An aspartate on a helix of the target, a dinitrogenase iron-molybdenum cofactor biosynthesis domain-containing protein from Campylobacterales, lay beside a hydrophobic patch and an exposed strand edge. A 63-residue minibinder was modelled against this site. Nothing here was measured: all structures and effects are predictions.

Target sequence: MIAIPMHTKDATTLCDLYGKAPYFALLDETSGVFSVVENATQGEGPKCAKFLKSLGVDSTIFYHMGEGVYRAFEQHAISVYTAQHRYVSIDEIFINWGRFTQLDSTNFNELLDPGEGQSCQCGCH

Starting binder: MEVEVTVKEYEDETLVRLRIVINGEALHFLGAVDKDDEEGFEEILATAREMILAALEEEAASQ

The predicted pose of the binder on its target:
């Protein structure tokens, strides 16, 4: 099951900033069924890993993610994938699942922030 | 109950999206099929129909 950060309950694209996303889409990549849940971590990004693991999540995808959030996912055995660009849709994630680059100990420094600097935060403004 | 079905064409695939809303709770379904795969498309629509019927039965039972 894939967790996808969402700006709103009805969003169709991936939220830019992972730890601040107000919602997650929980997509079963085999069946194509998904639901949307509130992010109960109140903006504490590293807590997302335990929260999502308790919901049965085994994979997630991001555009921007902090190192602390990534390490929390690693500690909870949740596979982390980069979308590599902004505004990747849920449709594209489903259709192209398996074609996204997975982060590991050899590449996470380069992939956590594809481009220097902060991007627009979902749900913060 | 609200039900919305959309079909979107991509370069190599057709995507069917189902959205079912019961009591403010939304359930979604995505089905993708290669273009020109009519049998696969009909299977996706059959799955969507089964989900809609199951949701109707659940709503009726809760009332």
């Amino acid at each position: 099951m894939i967790a996808i950060p969402m700006h709103t309950k009805d969003a169709t694209t991936l939220c830019d900033l992972y730890g601040k996303a107000p919602y997650f889409a929980l997509l079963d990549e085999t069946s194509g069924v998904f639901s949307v849940v509130e992010n109960a971590t109140q903006g504490e990004g590293p807590k997302c890993a335990k929260f999502l693991k308790s919901l049965g999540v085994d994979s997630t995808i991001f555009y921007h993610m902090g190192e602390g959030v990534y390490r929390a996912f690693e500690q909870h055995a949740i596979s982390v994938y980069t979308a590599q660009h902004r505004y990747v849709s849920i449709d594209e994630i489903f259709i192209n699942w398996g074609r996204f680059t997975q982060l590991d100990s050899t590449n996470f420094n380069e992939l956590l922030d594809p481009g220097e600097g902060q991007s627009c935060q979902c749900g913060c403004h | 109950m609200e039900v919305e079905v959309t079909v979107k064409e991509y370069e190599d695939e057709t995507l069917v999206r189902l959205r079912i809303v019961i009591n403010g709770e939304a359930l979604h379904f995505l089905g993708a099929v290669d273009k020109d795969d009519e049998e696969g498309f009909e299977e996706i629509l059959a799955t969507a129909r089964e989900m809609i019927l199951a949701a109707l039965e659940e709503e009726a039972a809760s009332q």

The aspartate was target D91. It formed a salt bridge with binder R17 and a hydrogen bond with binder Y10, while binder Y10 and L15 both rested against it and target I95. The binder's third strand paired with the target's strand edge through backbone hydrogen bonds, from H28 to target F34 and from L30 to target G32. Binder L30 and A32 met target F94, and binder R19 formed a salt bridge with target D10.

All edits were to the binder. Each mutant was made from, and compared with, the best design up to that point, called the parent.

## Mutant 1

L15F+R17Y scored far below the parent. The mutant could not be placed reliably on the target, so its contacts were unknown. Both edits fell on the binder's second strand, facing target D91. Tyrosine cannot supply the charge of R17, and phenylalanine may have been too bulky for the space L15 filled beside target I95.

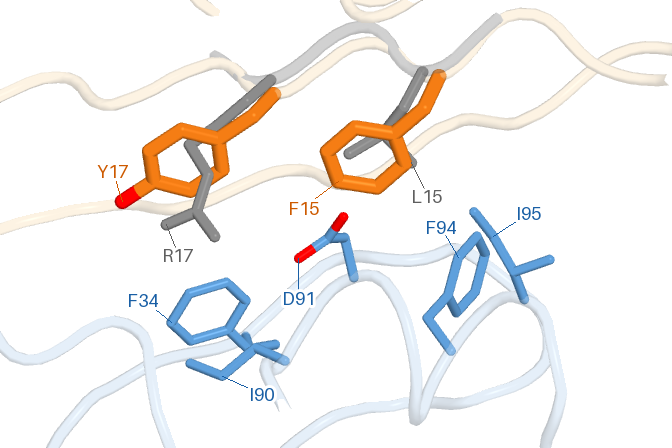
L15F+R17Y near target D91, F94 and I95, with old side chains in gray, new ones in orange and target residues in blue. Each close-up shows one of several predicted models, with close polar atoms joined by dashes; the discussion ignores those that don't recur across predictions.

## Mutant 2

With Y10K+R17Y, predicted affinity was far lower. No dependable binding mode emerged. Lysine might in principle pair with target D91, but it lacks the ring that binder Y10 laid against target I95. R17Y again removed a salt-bridging arginine, though neither mutant tested that edit alone.

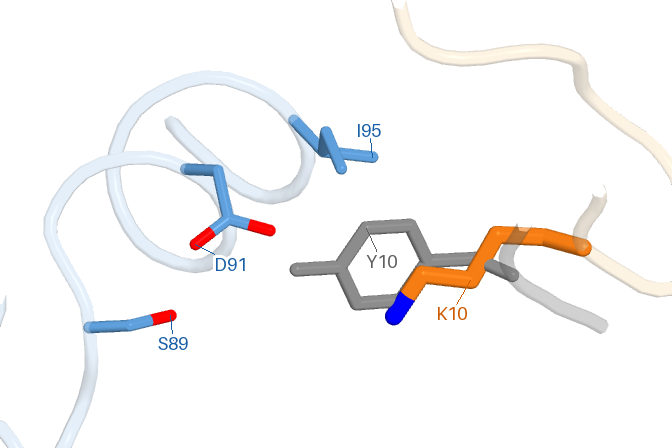
Y10K with target S89, D91 and I95.

## Mutant 3

A26S+L30V had a strongly negative predicted effect. The complex became too uncertain to interpret. On the binder's third strand, A26 had only grazed target S35, whereas L30 had lain against target G32, F34 and F94. The shorter reach of valine toward those aromatic rings seemed the likelier cause.

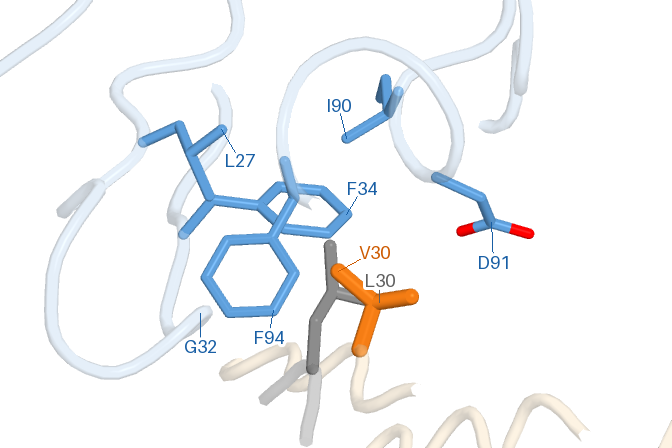
L30V with target G32, F34, I90 and F94.

## Mutant 4

Y10L+L30A scored far below the parent. Its position on the target was unresolved. Leucine in the binder's loop could not reproduce the hydrogen bond from Y10 to target D91, and alanine removed most of the side chain that had met target F34 and F94. Either loss could have contributed.

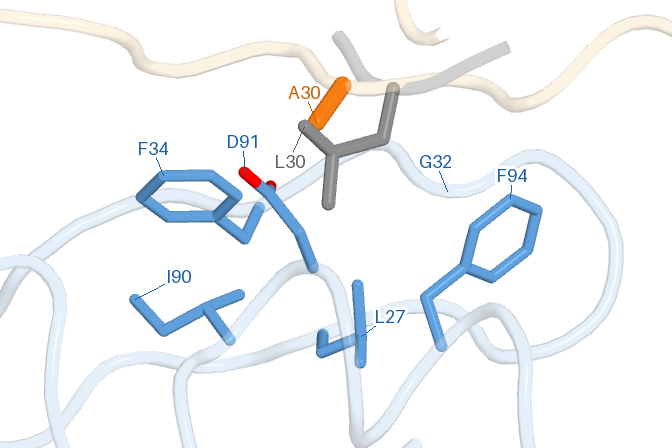
L30A with target G32, F34, I90 and F94.

## Mutant 5

For D12R+H28Y, predicted affinity was higher, and this mutant became the parent. Binder Y28 kept the backbone hydrogen bond and side-chain contact that histidine had made with target F34, and its larger ring may have suited that aromatic neighbor. Binder D12, in a loop, had made no steady contact, while the new arginine sat near the like charge of target R99. That made H28Y the more plausible contributor, although it was not isolated.

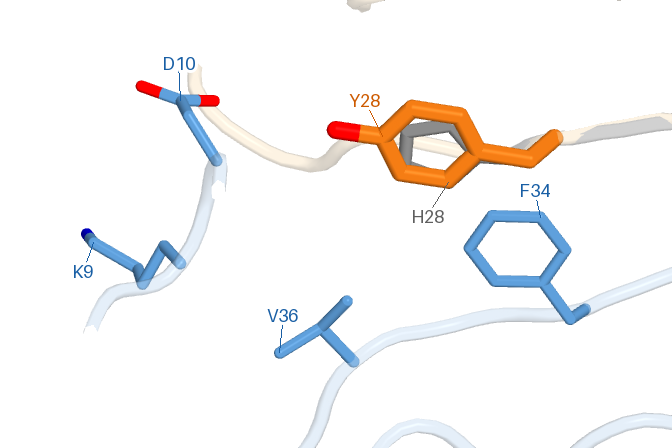
H28Y with target K9, D10, F34 and V36.

## Mutant 6

The predicted effect of L15Q+R17K was strongly negative. The model gave no trustworthy arrangement of the two proteins. Glutamine put a polar group where binder L15 had covered target I95. Lysine kept the charge of binder R17, but its shorter reach and single amino group may have served target D91 less well.

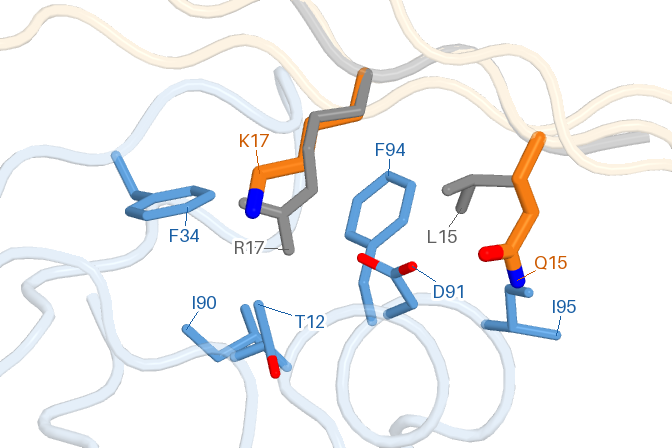
R17K+L15Q laid onto the earlier design's pose, with target T12, D91, F94 and I95.

## Mutant 7

E13N+E59Y scored above the parent and was carried forward. On the binder's second strand, N13 rested against target I95 just as glutamate had. Position 59, in the binder's helix, had no steady target contact before or after. Removing negative charge near target D91 and E92 might have helped, but the contacts did not explain the gain.

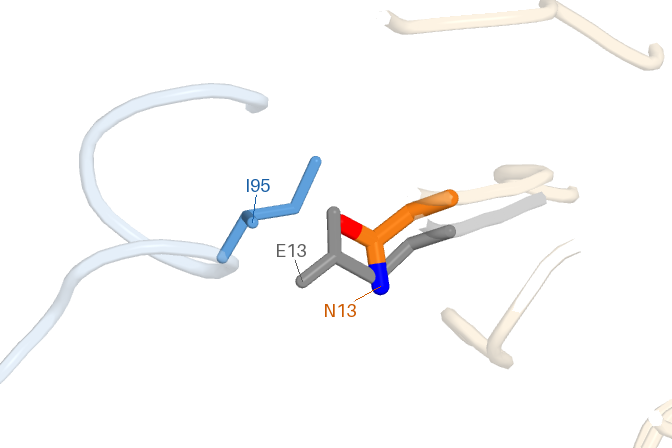
E13N beside target I95.

## Mutant 8

A26V+T47E gave lower predicted affinity. Binder V26 only brushed target S35, as alanine had. In the binder's helix, T47 had made no steady contact, and glutamate gained only a faint one with target S31. These small differences offered no clear reason for the decline.

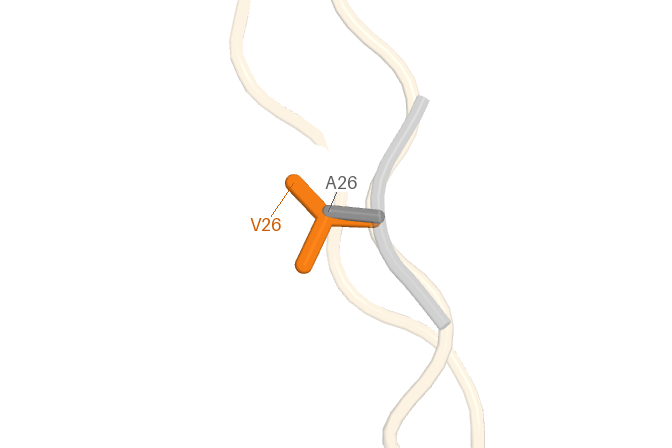
A26V, with no target residue close enough to be drawn.

## Mutant 9

L30V+A32M scored far below the parent. No reliable pose was found. Both third-strand positions had touched target F94, and the edits shortened one side chain while lengthening the other. If valine left a gap there, methionine apparently did not make up for it.

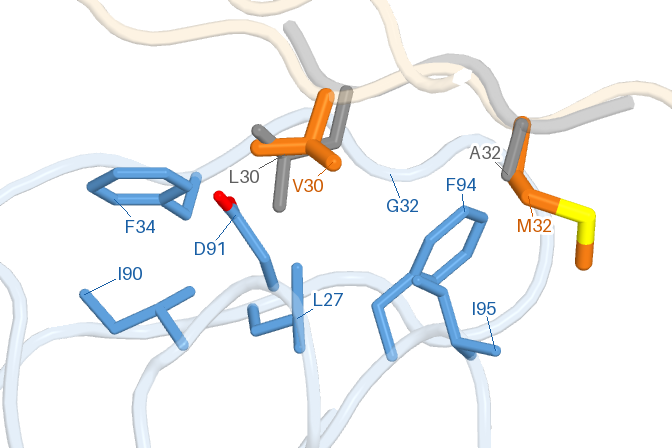
L30V+A32M with target G32, F34, F94 and I95.

## Mutant 10

Predicted affinity was far lower for L30K+A32L. The binder's placement was again uncertain. Lysine brought a charge to the position between target F34 and F94, where burial would probably be costly. Leucine added bulk where binder A32 had already reached target F94 with only a methyl group.

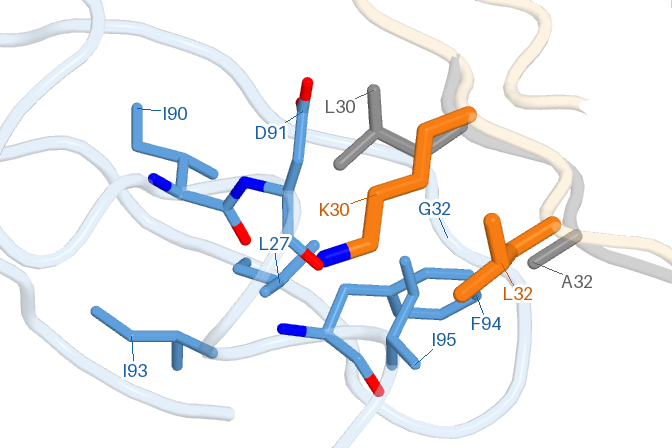
L30K+A32L laid onto the earlier design's pose, with target G32, I90, F94 and I95.

## Mutant 11

L27K+Y28M+A32F had a strongly negative predicted effect. Binder L27 had lain against target V33, but lysine lost that contact and merely skimmed target F34. Binder M28 kept the backbone bond and packing with target F34, and binder F32 reached target I95 as well as F94. Elsewhere, binder Y10 lost both its hydrogen bond and its packing with target D91. The added ring may have shifted the binder, though the other edits could not be excluded.

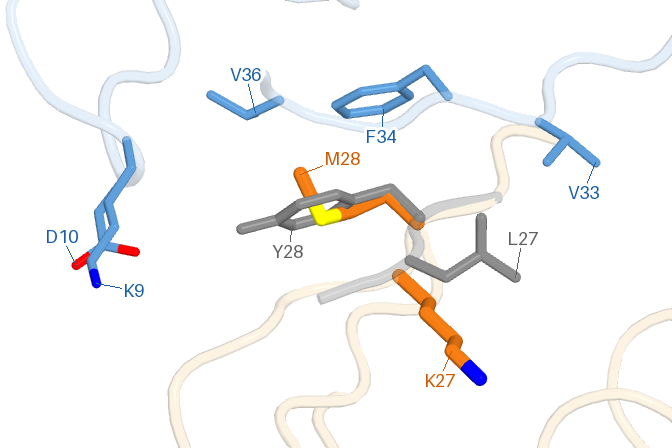
Y28M+L27K with target V33, F34 and V36.

## Mutant 12

L15V+F29Y scored level with the parent, which was retained. Binder V15 still touched target D91 but no longer reached I95. Binder Y29, like phenylalanine, only grazed target S31, G32 and V33. Binder Y10 gained contact with target E92, while a salt bridge present in the parent, from binder K8 to target D91, disappeared. A smaller aliphatic residue thus seemed tolerable at position 15, at least in this pairing.

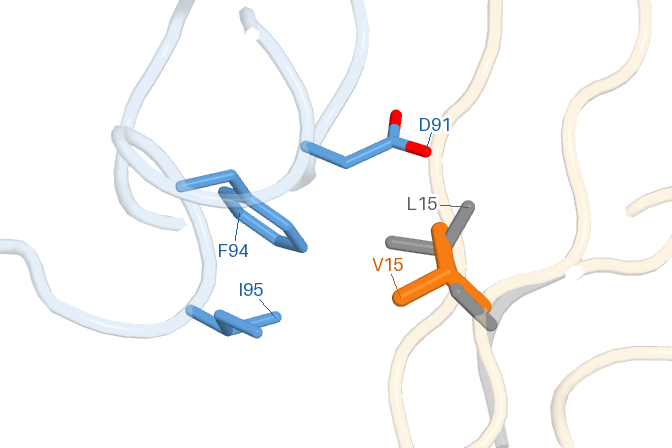
L15V with target D91, F94 and I95.

## Mutant 13

With Y10F+Y28W+L30M, predicted affinity was lower. Binder F10 stayed against target D91 and I95 but, lacking the hydroxyl, made no hydrogen bond. Binder W28 preserved the contacts with target F34. Binder M30 kept the backbone bond to target G32 and spread across target L27, F34, I90, D91 and F94, while the binder's own L27 lost target V33. Wider contact at position 30 apparently did not offset the other changes.

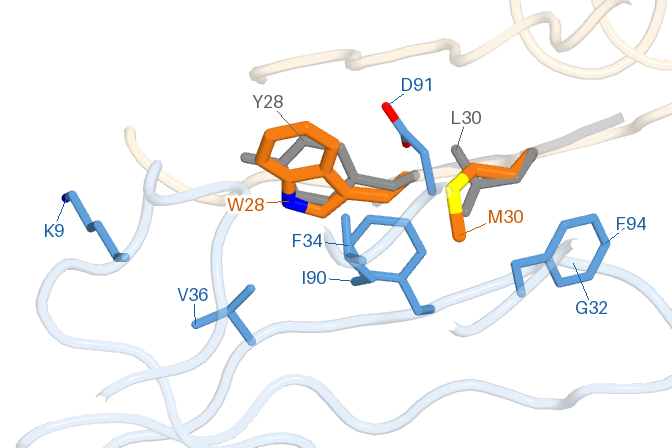
L30M+Y28W with target G32, F34, I90, D91 and F94.

## Mutant 14

Y28W+G31E scored far below the parent. Tryptophan again kept the backbone bond and packing with target F34. Binder G31 had lightly touched target F94; glutamate brushed both that residue and target S31, and neighboring binder A32 lost its contact with F94. A charged side chain in place of glycine may have pushed this part of the strand away, although Y28W could have shared the cost.

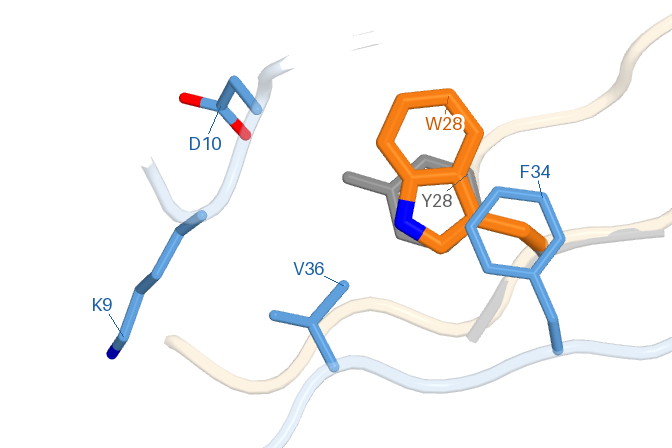
Y28W with target K9, D10, F34 and V36.

## Mutant 15

The predicted effect of F29Y+D34P+D36G was positive, and the mutant replaced the parent. Binder Y29 kept the same faint contacts with target S31, G32 and V33. Binder positions 34 and 36, at the end of the third strand and in the next loop, had no steady target contact before or after. The contacts left the gain unexplained; a change in the binder's local shape or its reduced negative charge might have been responsible.

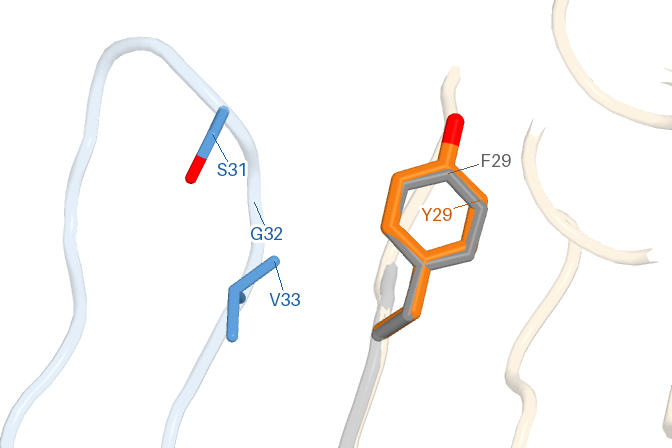
F29Y with target S31, G32 and V33.

## Mutant 16

E38R+T47E+L56E left predicted affinity about unchanged and was not kept. All three positions lay in the binder's helix, and neither the old nor the new side chains made steady contact with the target. Their distance from the interface probably explained why even a charge reversal could be accommodated.

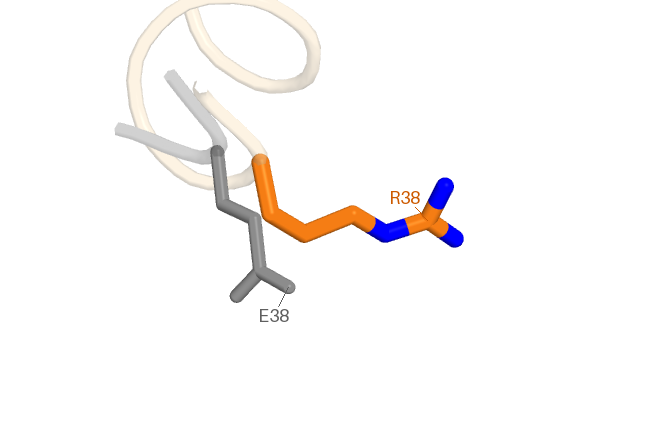
E38R, with no target residue near enough to be shown.

## Mutant 17

For K8R+L30I+A32G, predicted affinity was far lower. On the binder's first strand, R8 only grazed target D91, where lysine had formed a salt bridge, and binder R17 lost its bridge to D91 too. Binder I30 kept the backbone bond to target G32 and still met target F34, I90 and F94, but no longer packed against G32. Glycine at binder position 32 left little contact with target F94. Both the charged and the hydrophobic parts of the interface appeared to have loosened.

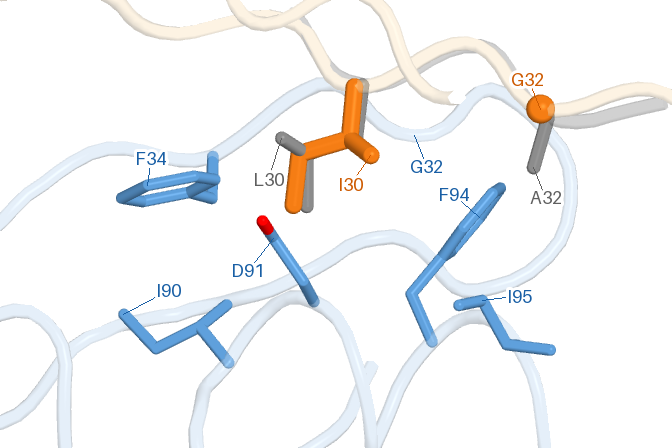
L30I+A32G with target G32, F34, I90 and F94.

## Mutant 18

K8F+Y10W scored far below the parent. Binder F8 lay against target D91 but could not replace lysine's salt bridge. Binder W10 kept target I95 and met E92, yet lost the hydrogen bond and packing that tyrosine had made with D91. Binder L30 gained a contact with that aspartate. Exchanging its polar partners for nonpolar surface was a likely cause of the drop.

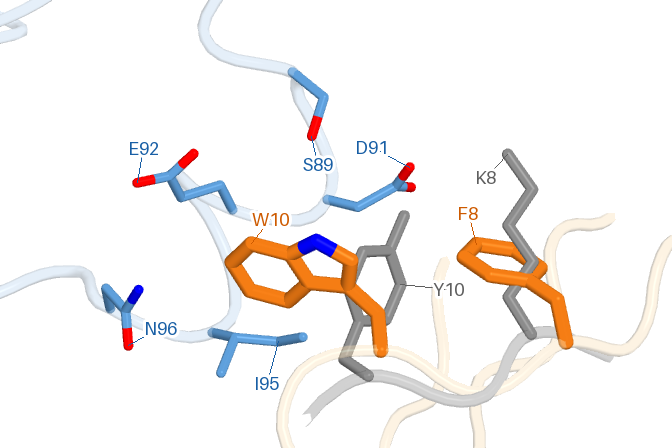
Y10W+K8F with target D91, E92 and I95.

## The design and the site

The best design overall was mutant 15, carrying D12R+E13N+H28Y+F29Y+D34P+D36G+E59Y. It scored far above the starting binder, and its interface was predicted with confidence.

Final binder: MEVEVTVKEYERNTLVRLRIVINGEALYYLGAVPKGDEEGFEEILATAREMILAALEEYAASQ

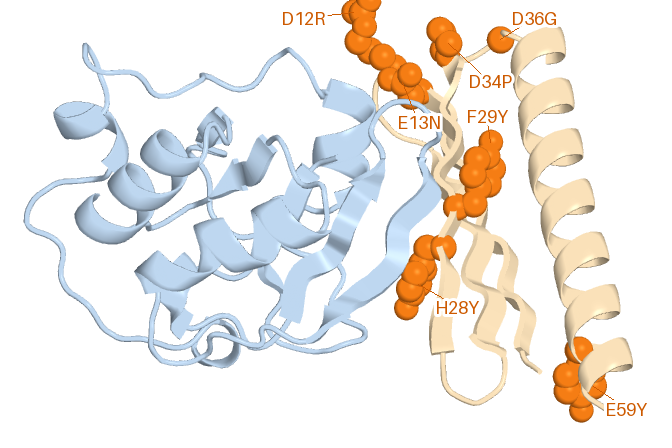
The whole final complex, with the target in pale blue, the binder in pale orange and side chains that differ from the start as orange spheres.

The predictions favored surrounding target D91 with polar partners: binder K8 and R17 for salt bridges, and Y10 for a hydrogen bond and a ring against target I95. Every mutant that replaced one of these scored lower, even with a similar residue, although always alongside other edits. Binder position 15 suited a modest aliphatic side chain, leucine or perhaps valine. Binder N13 also touched target I95, and R19 paired with target D10, a contact no edit tested.

Along the strand edge, the predictions favored backbone pairing from binder positions 28 and 30 to target F34 and G32, with tyrosine at 28 and leucine at 27 against target V33. The patch of target F34, I90 and F94 was best served by leucine at binder position 30, followed by glycine at 31 and alanine at 32.

The changes to avoid, on these predictions, were stripping polar partners from target D91, placing a short, beta-branched or charged residue at binder position 30, and adding bulk at 31 or 32. The gains came from combined edits at the margins of the interface and beyond, which left these central side chains in place.